The target is urease subunit gamma, with this sequence: MRLTPSDQEKLLLSVAGMVARDRLARGVRLNHPEAVALLATWVLERARDGDASVEQLMDDGRRVLTREQLMDGIPELLDEVQVEATFPDGRKLVTLHHPVA

The starting binder is a nanobody, numbered sequentially along its chain: QVQLQESGGGLVQPGGSLRLSCAASGSLSSNNAMGWYRQVPGKERELVATITSDGSTHFADSARGRFTISRGNAKNTVYLQMNNLKPEDTAVYYCWSLDMDGPDGNTWGQGTQVTVSS

Predicted starting complex, target first:
């Protein structure tokens, strides 16, 4: 089976998000790529649900992860996370600024 | 949004037992994890135990063998049975939940104090 590069990226992100959530459920603090994948997949699922605006997701995104769930230094590395997400009315860019305080 | 309410904390002598309860209300997805973290003042919050909706459990080394975690029949309540308590178990215990499939992030309770002292 052959996947396009875009299909491969979407599959990898989805799997990484699942892995990150499973690691949180097991009490493992996330590294940088795991945190990014969790935040990005959270945006994608919320956009698909369609019950929040871009502005609402940018605000809510500050409450998805806490410092205690991340390895030391990771909150400071999460300056911006940008995700192009599909909403019911079209594709839009969601940028999470400093998602972990 | 999920809301969590802890109960069962208190003062107990070394070697004693306590059972903590946490009830979740609101929209907790069917594929979730619940559990307990604890925090001693001046230290980072640390994991104690987790249980997934399918019943799989995980324990920190400090709790393994002494604590058990279980869910109520409706799966929206989690219990932490703490046996053979030691002074180093003194902490604020926070209930925690995670939606493993969906858009909801972590949710924390307000905490319940457990004090182990003679």
């Amino acid at each position: 089976m052959r996947l396009t590069p875009s299909d491969q990226e979407k599959l990898l992100l989805s799997v990484a998000g699942m892995v990150a959530r499973d690691r949180l459920a097991r009490g493992v603090r996330l590294n940088h790529p795991e945190a990014v994948a969790l935040l990005a997949t959270w945006v994608l699922e919320r956009a698909r649900d369609g019950d929040a605006s871009v502005e609402q997701l940018m605000d809510d995104g500050r409450r998805v992860l806490t410092r205690e769930q991340l390895m030391d230094g990771i909150p400071e590395l999460l300056d911006e996370v940008q995700v192009e997400a599909t909403f019911p009315d079209g594709r839009k860019l969601v940028t999470l600024h400093h998602p972990v305080a | 949004q999920v809301q969590l309410q802890e109960s069962g904390g208190g003062l107990v002598q070394p070697g004693g037992s306590l059972r903590l309860s946490c009830a979740a209300s609101g929209s907790l997805s069917s594929n979730n994890a619940m559990g307990w973290y604890r925090q001693v003042p001046g230290k980072e919050r640390e994991l104690v135990a987790t249980i997934t909706s399918d019943g799989s459990t995980h324990f920190a080394d400090s709790a393994r063998g002494r604590f058990t975690i279980s869910r109520g029949n409706a799966k929206n309540t989690v219990y932490l049975q703490m046996n053979n308590l030691k002074p180093e178990d003194t902490a604020v215990y926070y209930c925690w939940s995670l939606d493993m499939d969906g858009p909801d992030g972590n949710t924390w309770g307000q905490g319940t104090q457990v004090t182990v002292s003679s």

None of these designs has been made or tested, and all structures and binding effects are computed predictions.

## Candidate 1: M100D

M100D, in the binder's CDR3, ranks lower than the starting design. Methionine lies against target D22 and A25, whereas the aspartate variant cannot be placed reliably on the target. A short, charged side chain probably covers A25 poorly and may be repelled by D22.

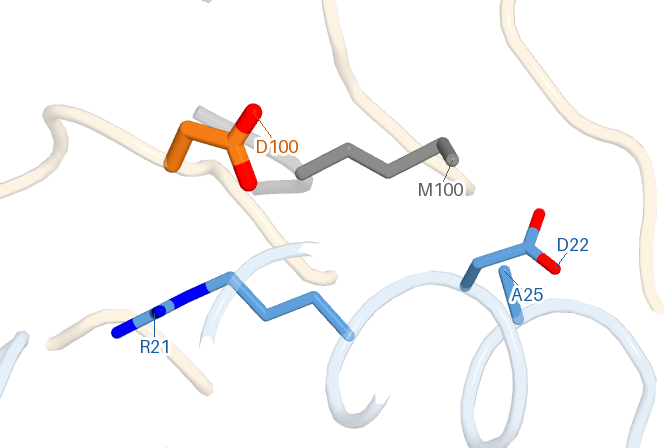
M100D near target R21, D22 and A25, with the old side chain gray, the new one orange and target residues blue. Dashes in these pictures mark polar contacts in a single prediction; the text counts only contacts that most of the models share.

## Candidate 2: W96Y and D99Q

Two CDR3 mutations, W96Y and D99Q, are together predicted to be damaging. Binder W96 rests on target L24, while D99 only grazes target R21. The new binding mode is uncertain. A smaller ring may cover L24 less well, and glutamine removes a negative charge near an arginine, but the two effects cannot be separated.

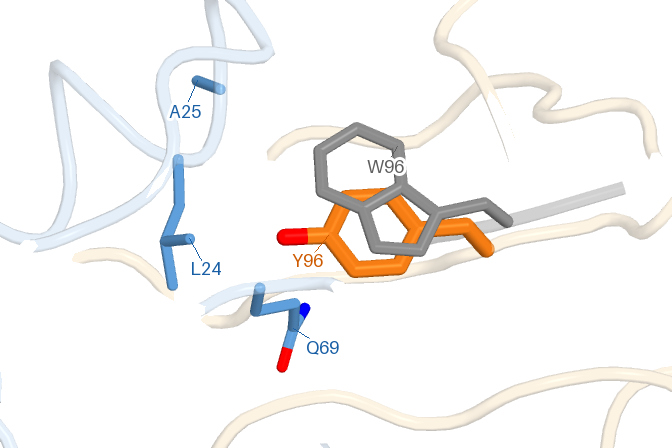
W96Y with target L24, A25 and Q69.

## Candidate 3: L98V

With L98V in CDR3, the nanobody is predicted to bind more weakly. Leucine fits against R21, L24 and A25 on a target helix, and no dependable complex emerges with valine. Although still hydrophobic, valine is shorter and branches next to the backbone, so it may not reach all three.

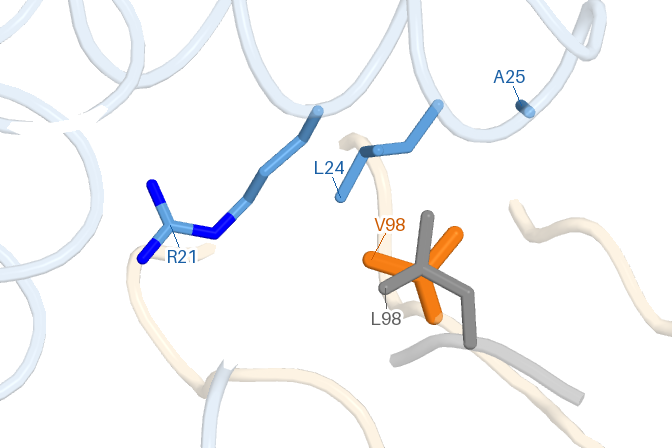
L98V with target R21, L24 and A25.

## Candidate 4: T50D and D104F

Combining T50D in CDR2 with D104F in CDR3 is inferior by the score. Binder T50 hydrogen-bonds to the backbone of target A25, and D104 brushes target R21 and W42. The variant's position is unresolved. Aspartate normally cannot donate a hydrogen bond as threonine does, which may matter here, though the bulky phenylalanine could also be responsible.

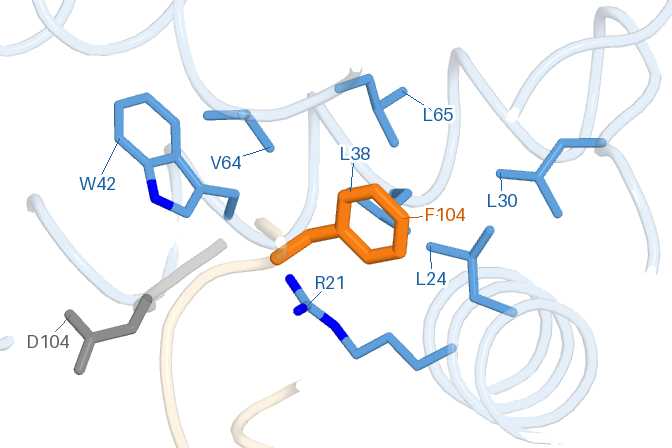
D104F, overlaid on the earlier design's pose, with target residues including R21, L38 and W42.

## Candidate 5: L98Y and N106Y

Placing two tyrosines in CDR3, L98Y and N106Y, lowers the ranking. Binder L98 sits against target R21, L24 and A25, while N106 hydrogen-bonds to target Q69 and the backbone of V64. The model finds no convincing arrangement for the variant, perhaps because one or both rings crowd sites suited to smaller residues.

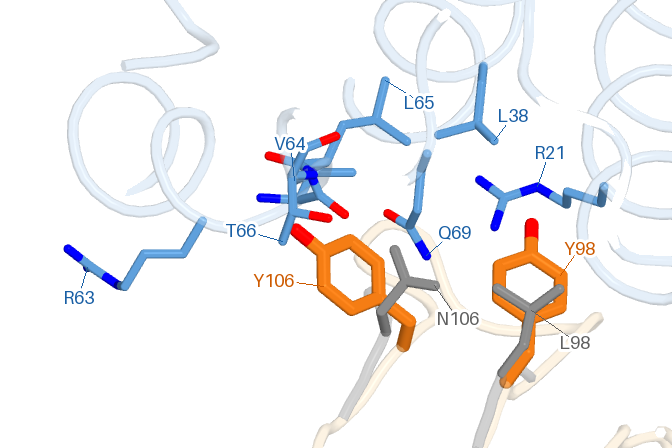
N106Y and L98Y, overlaid on the earlier design's pose, with target residues including R21, V64 and Q69.

## Candidate 6: W96L

W96L, at the base of CDR3, is predicted to weaken binding. Tryptophan's contact with target L24 gives way to an uncertain docking. Tyrosine also appeared here in a lower-ranked candidate, so the broad indole ring may support either this contact or the shape of the loop.

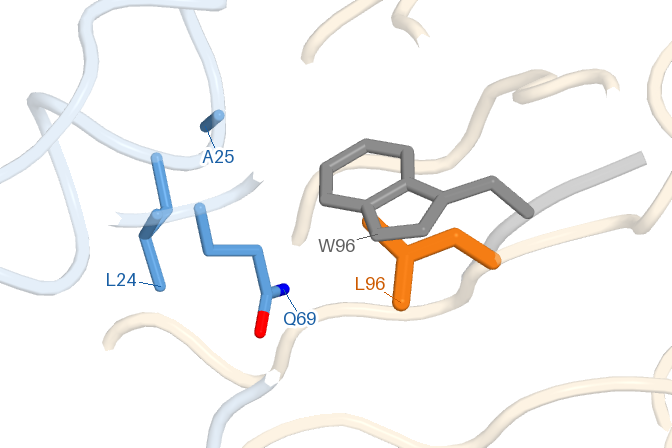
W96L with target L24, A25 and Q69.

## Candidate 7: M100R and P103L

The CDR3 pair M100R and P103L ranks below the best design so far. Binder M100 covers target D22 and A25, while P103 lies against target R46 and makes a backbone hydrogen bond to W42. No trustworthy placement replaces these contacts. Arginine might pair with D22, but it also brings charge near R21, and losing proline may loosen the loop.

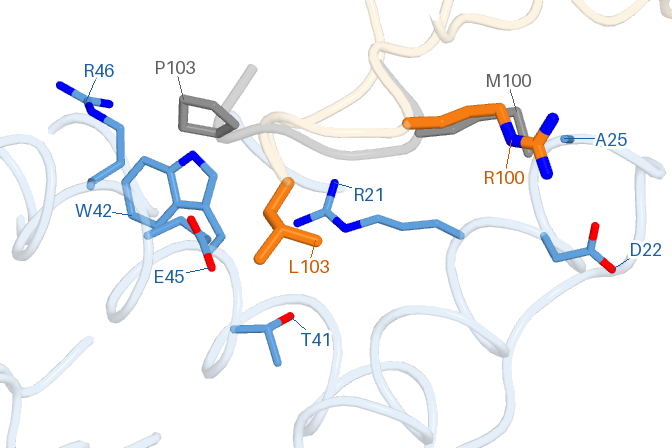
P103L and M100R, overlaid on the earlier design's pose, with target residues including D22, A25, W42 and R46.

## Candidate 8: M100W

M100W is predicted to be damaging. It swaps the flexible chain lying over target D22 and A25 for a rigid ring system, and the complex becomes poorly defined. Taken with the aspartate and arginine variants, this suggests that the site prefers a slender, uncharged side chain.

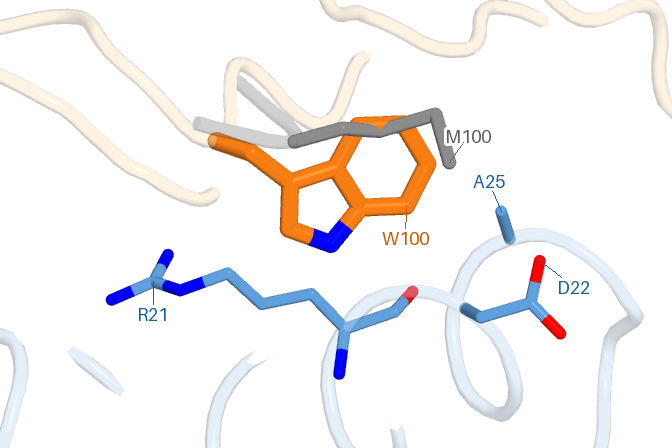
M100W, overlaid on the earlier design's pose, with target R21, D22 and A25.

## Candidate 9: G102D

Introducing G102D into CDR3 gives a lower rank. Glycine hydrogen-bonds to target R21 through its backbone, and with aspartate the nanobody has no well-supported position. The contacts do not reveal why, but the mutation adds another acid to a loop already carrying D99, D101 and D104, which may be unfavorable near target E45.

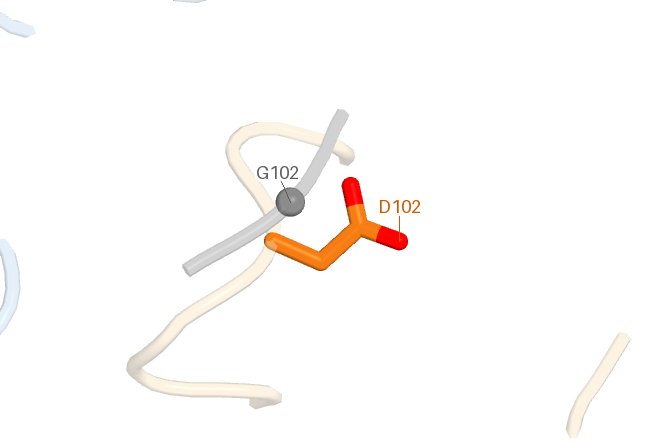
G102D, with no target residue close enough to be drawn.

## Candidate 10: N106Y

N106Y, this time alone, is inferior by the score. Asparagine's hydrogen bonds to target Q69 and the V64 backbone can no longer be traced, because the docking is unreliable. Its compact amide can both donate and accept hydrogen bonds, while tyrosine probably holds its hydroxyl too far out to serve the same partners.

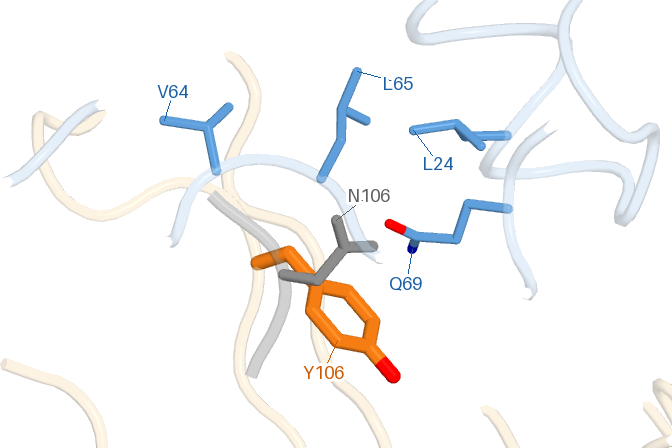
N106Y, overlaid on the earlier design's pose, with target L24, V64, L65 and Q69.

## Candidate 11: G102N and D104R

With G102N and D104R in CDR3, the nanobody is predicted to bind far more tightly. Where D104 only skimmed target R21 and W42, R104 lies against target E45 and forms salt bridges with E45 and D49. N102 loses glycine's backbone bond and touches target R21 and E45 only lightly.

Meanwhile, the backbones of binder M100 and D101 gain hydrogen bonds to R21, and P103 settles against it. Binder W96 loses its packing on target L24, as does L98 on A25. Matching a positive charge to an acidic patch is the likeliest explanation, although neither mutation is tried alone. Both are carried forward.

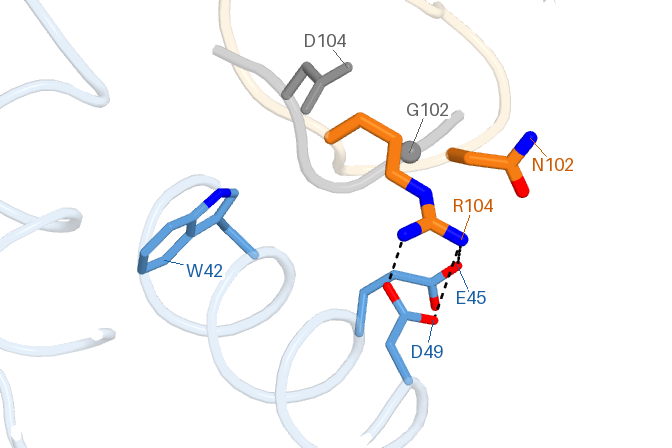
D104R and G102N with target W42, E45 and D49.

## Candidate 12: P103Y and R104N

P103Y with R104N ranks far below the best design so far. Binder P103 nestles among target R21, T41, W42 and E45, and R104 pairs with E45 and D49. The variant finds no clear seat on the target. Neutral asparagine cannot form those salt bridges, and tyrosine may be too large for proline's niche, so either could contribute.

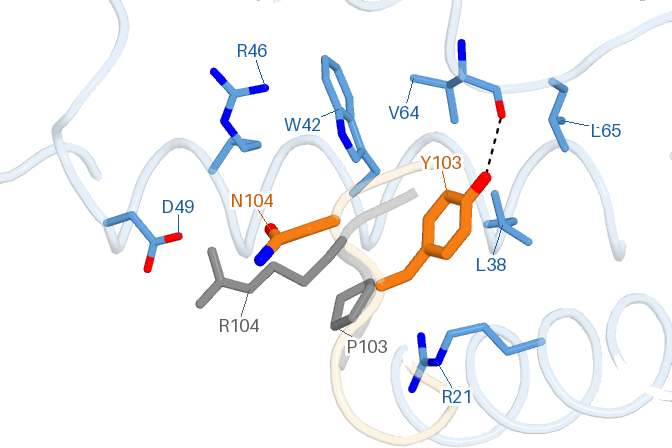
P103Y and R104N with target residues including R21, W42 and D49.

## Candidate 13: D101E

The conservative CDR3 mutation D101E is predicted to weaken binding. D101 hydrogen-bonds to target R21 through its backbone, whereas E101 makes no lasting target contact, although binder M100 gains packing against R21. Because the charge is unchanged, the longer side chain may be disturbing the turn that presents the backbone.

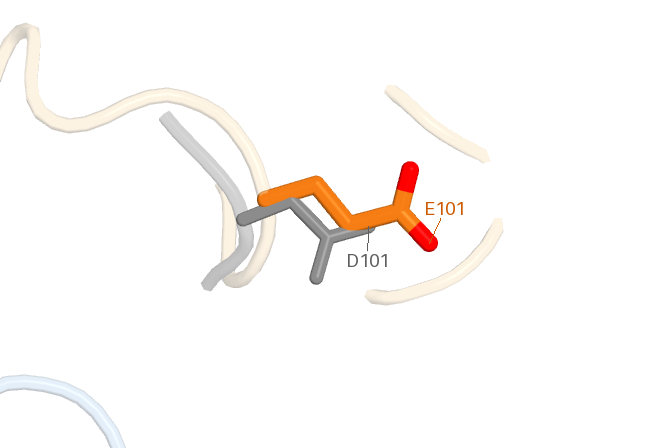
D101E, with no target residue close enough to be drawn.

## Candidate 14: D101T

D101T also ranks lower. Threonine only grazes target R21, and the backbone hydrogen bonds to that residue from binder positions 100 and 101 both disappear. Binder W96 regains target L24 and W108 meets target T66, without making up the difference. Both replacements at 101 suggest that aspartate helps to shape the loop.

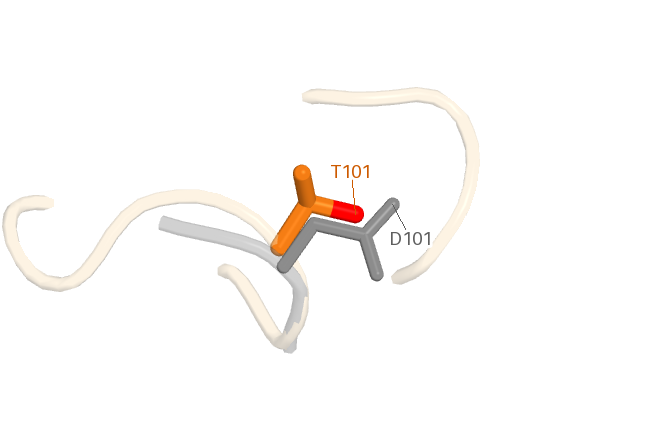
D101T, with no target residue close enough to be drawn.

## Candidate 15: L98V and R104K

Together, L98V and R104K are predicted to be damaging. The nanobody shifts on the target, and leucine's packing on R21 and L24 gives way to faint valine contacts with L24, A25 and Q69. K104 loses the salt bridges to target E45 and D49, instead making a backbone-to-backbone hydrogen bond with V64.

Binder Y37, T50 and W96 gain contacts, while E44, L47 and H58 lose some. Since L98V already ranked lower alone, this result does not establish that lysine is unsuitable.

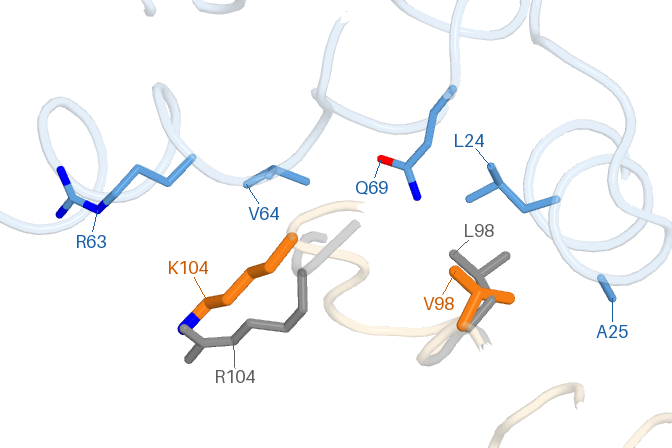
R104K and L98V, with the old binder overlaid on the new pose, near target residues including L24, A25 and V64.

## Candidate 16: T52V

T52V, in CDR2, is superior by the score. Threonine scarcely reaches target A25, but valine packs against both A25 and R26. Binder D54 gains a salt bridge to R26 and S56 a hydrogen bond to it, while H58 loses its packing on target G27.

Exchanging a hydroxyl for a methyl probably suits the alanine and the nonpolar stem of the arginine, helping CDR2 close around R26. T52V joins the best design so far.

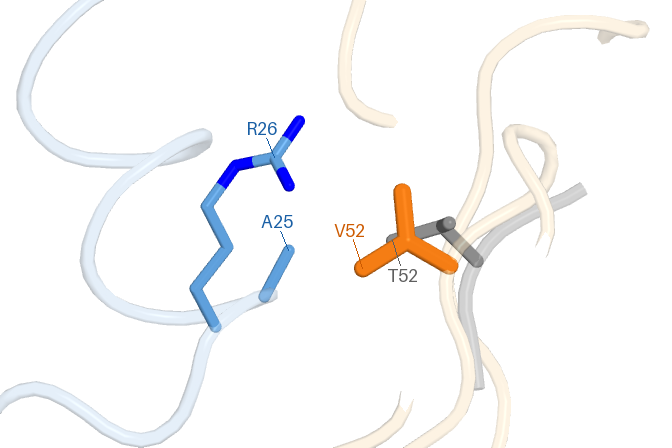
T52V with target A25 and R26.

## Candidate 17: S56A and P103D

Combining S56A in CDR2 with P103D in CDR3 is predicted to make binding much weaker. Alanine loses serine's hydrogen bond to target R26. In place of proline's packing on target R21, T41 and E45, D103 forms a salt bridge with R21, touches L38, and hydrogen-bonds with T41, W42 and E45. Binder R104 loses its packing on E45.

More contacts need not mean a better interface. Burying an acid near E45, losing proline's rigidity or removing the serine bond could each outweigh the gains.

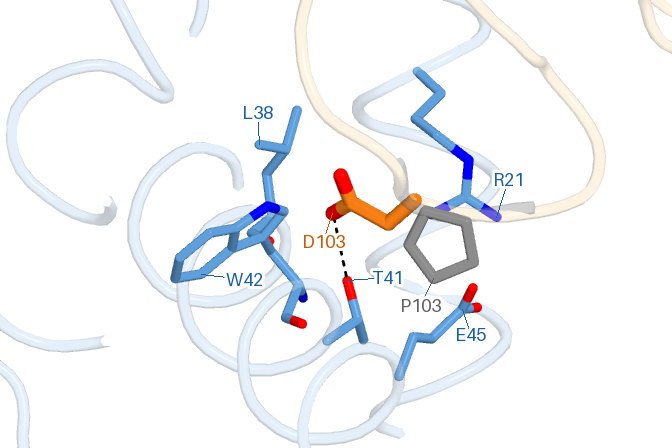
P103D with target R21, L38, T41, W42 and E45.

## The final design

Candidate 16 is the best overall. It carries T52V, G102N and D104R, ranks far above the start, and has a confidently predicted interface.

Its sequence is: QVQLQESGGGLVQPGGSLRLSCAASGSLSSNNAMGWYRQVPGKERELVATIVSDGSTHFADSARGRFTISRGNAKNTVYLQMNNLKPEDTAVYYCWSLDMDNPRGNTWGQGTQVTVSS

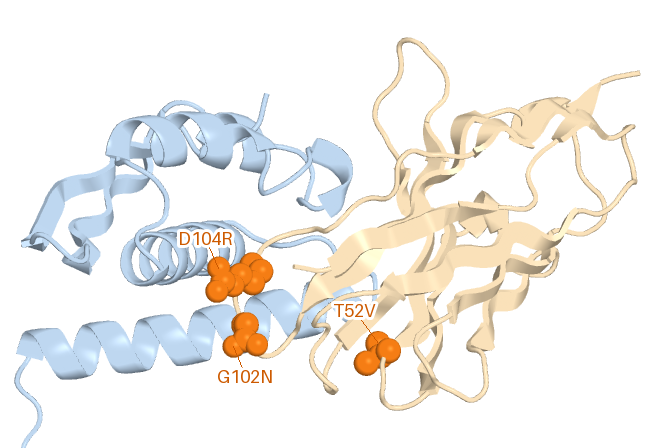
The final complex, with the target pale blue, the binder pale orange and the mutated side chains as orange spheres.

## What this target wants

The predictions favor a positive side chain facing target E45 and D49, supplied by arginine at binder position 104 alongside a neutral asparagine at 102. Around target A25 and R26, they favor a small nonpolar residue at 52, with D54, S56 and H58 providing polar partners for R26 and T50 bonding to the A25 backbone.

Along the target stretch from R21 to A25, the preferred fit comes from leucine at binder position 98 and flexible methionine at 100. Aspartate at 101 appears to position the backbone for R21, and every candidate that replaces P103 ranks lower, though always with a second mutation. A compact amide at 106 suits target V64 and Q69, with framework Y37 also bonding to Q69.

The predictions discourage large rings at 100 and 106, shortening L98, and adding acids at 100 or 102. They also favor leaving W96 in place, although it was varied only in the starting design. Even conservative swaps can be costly in this CDR3, where shape appears to matter along with charge.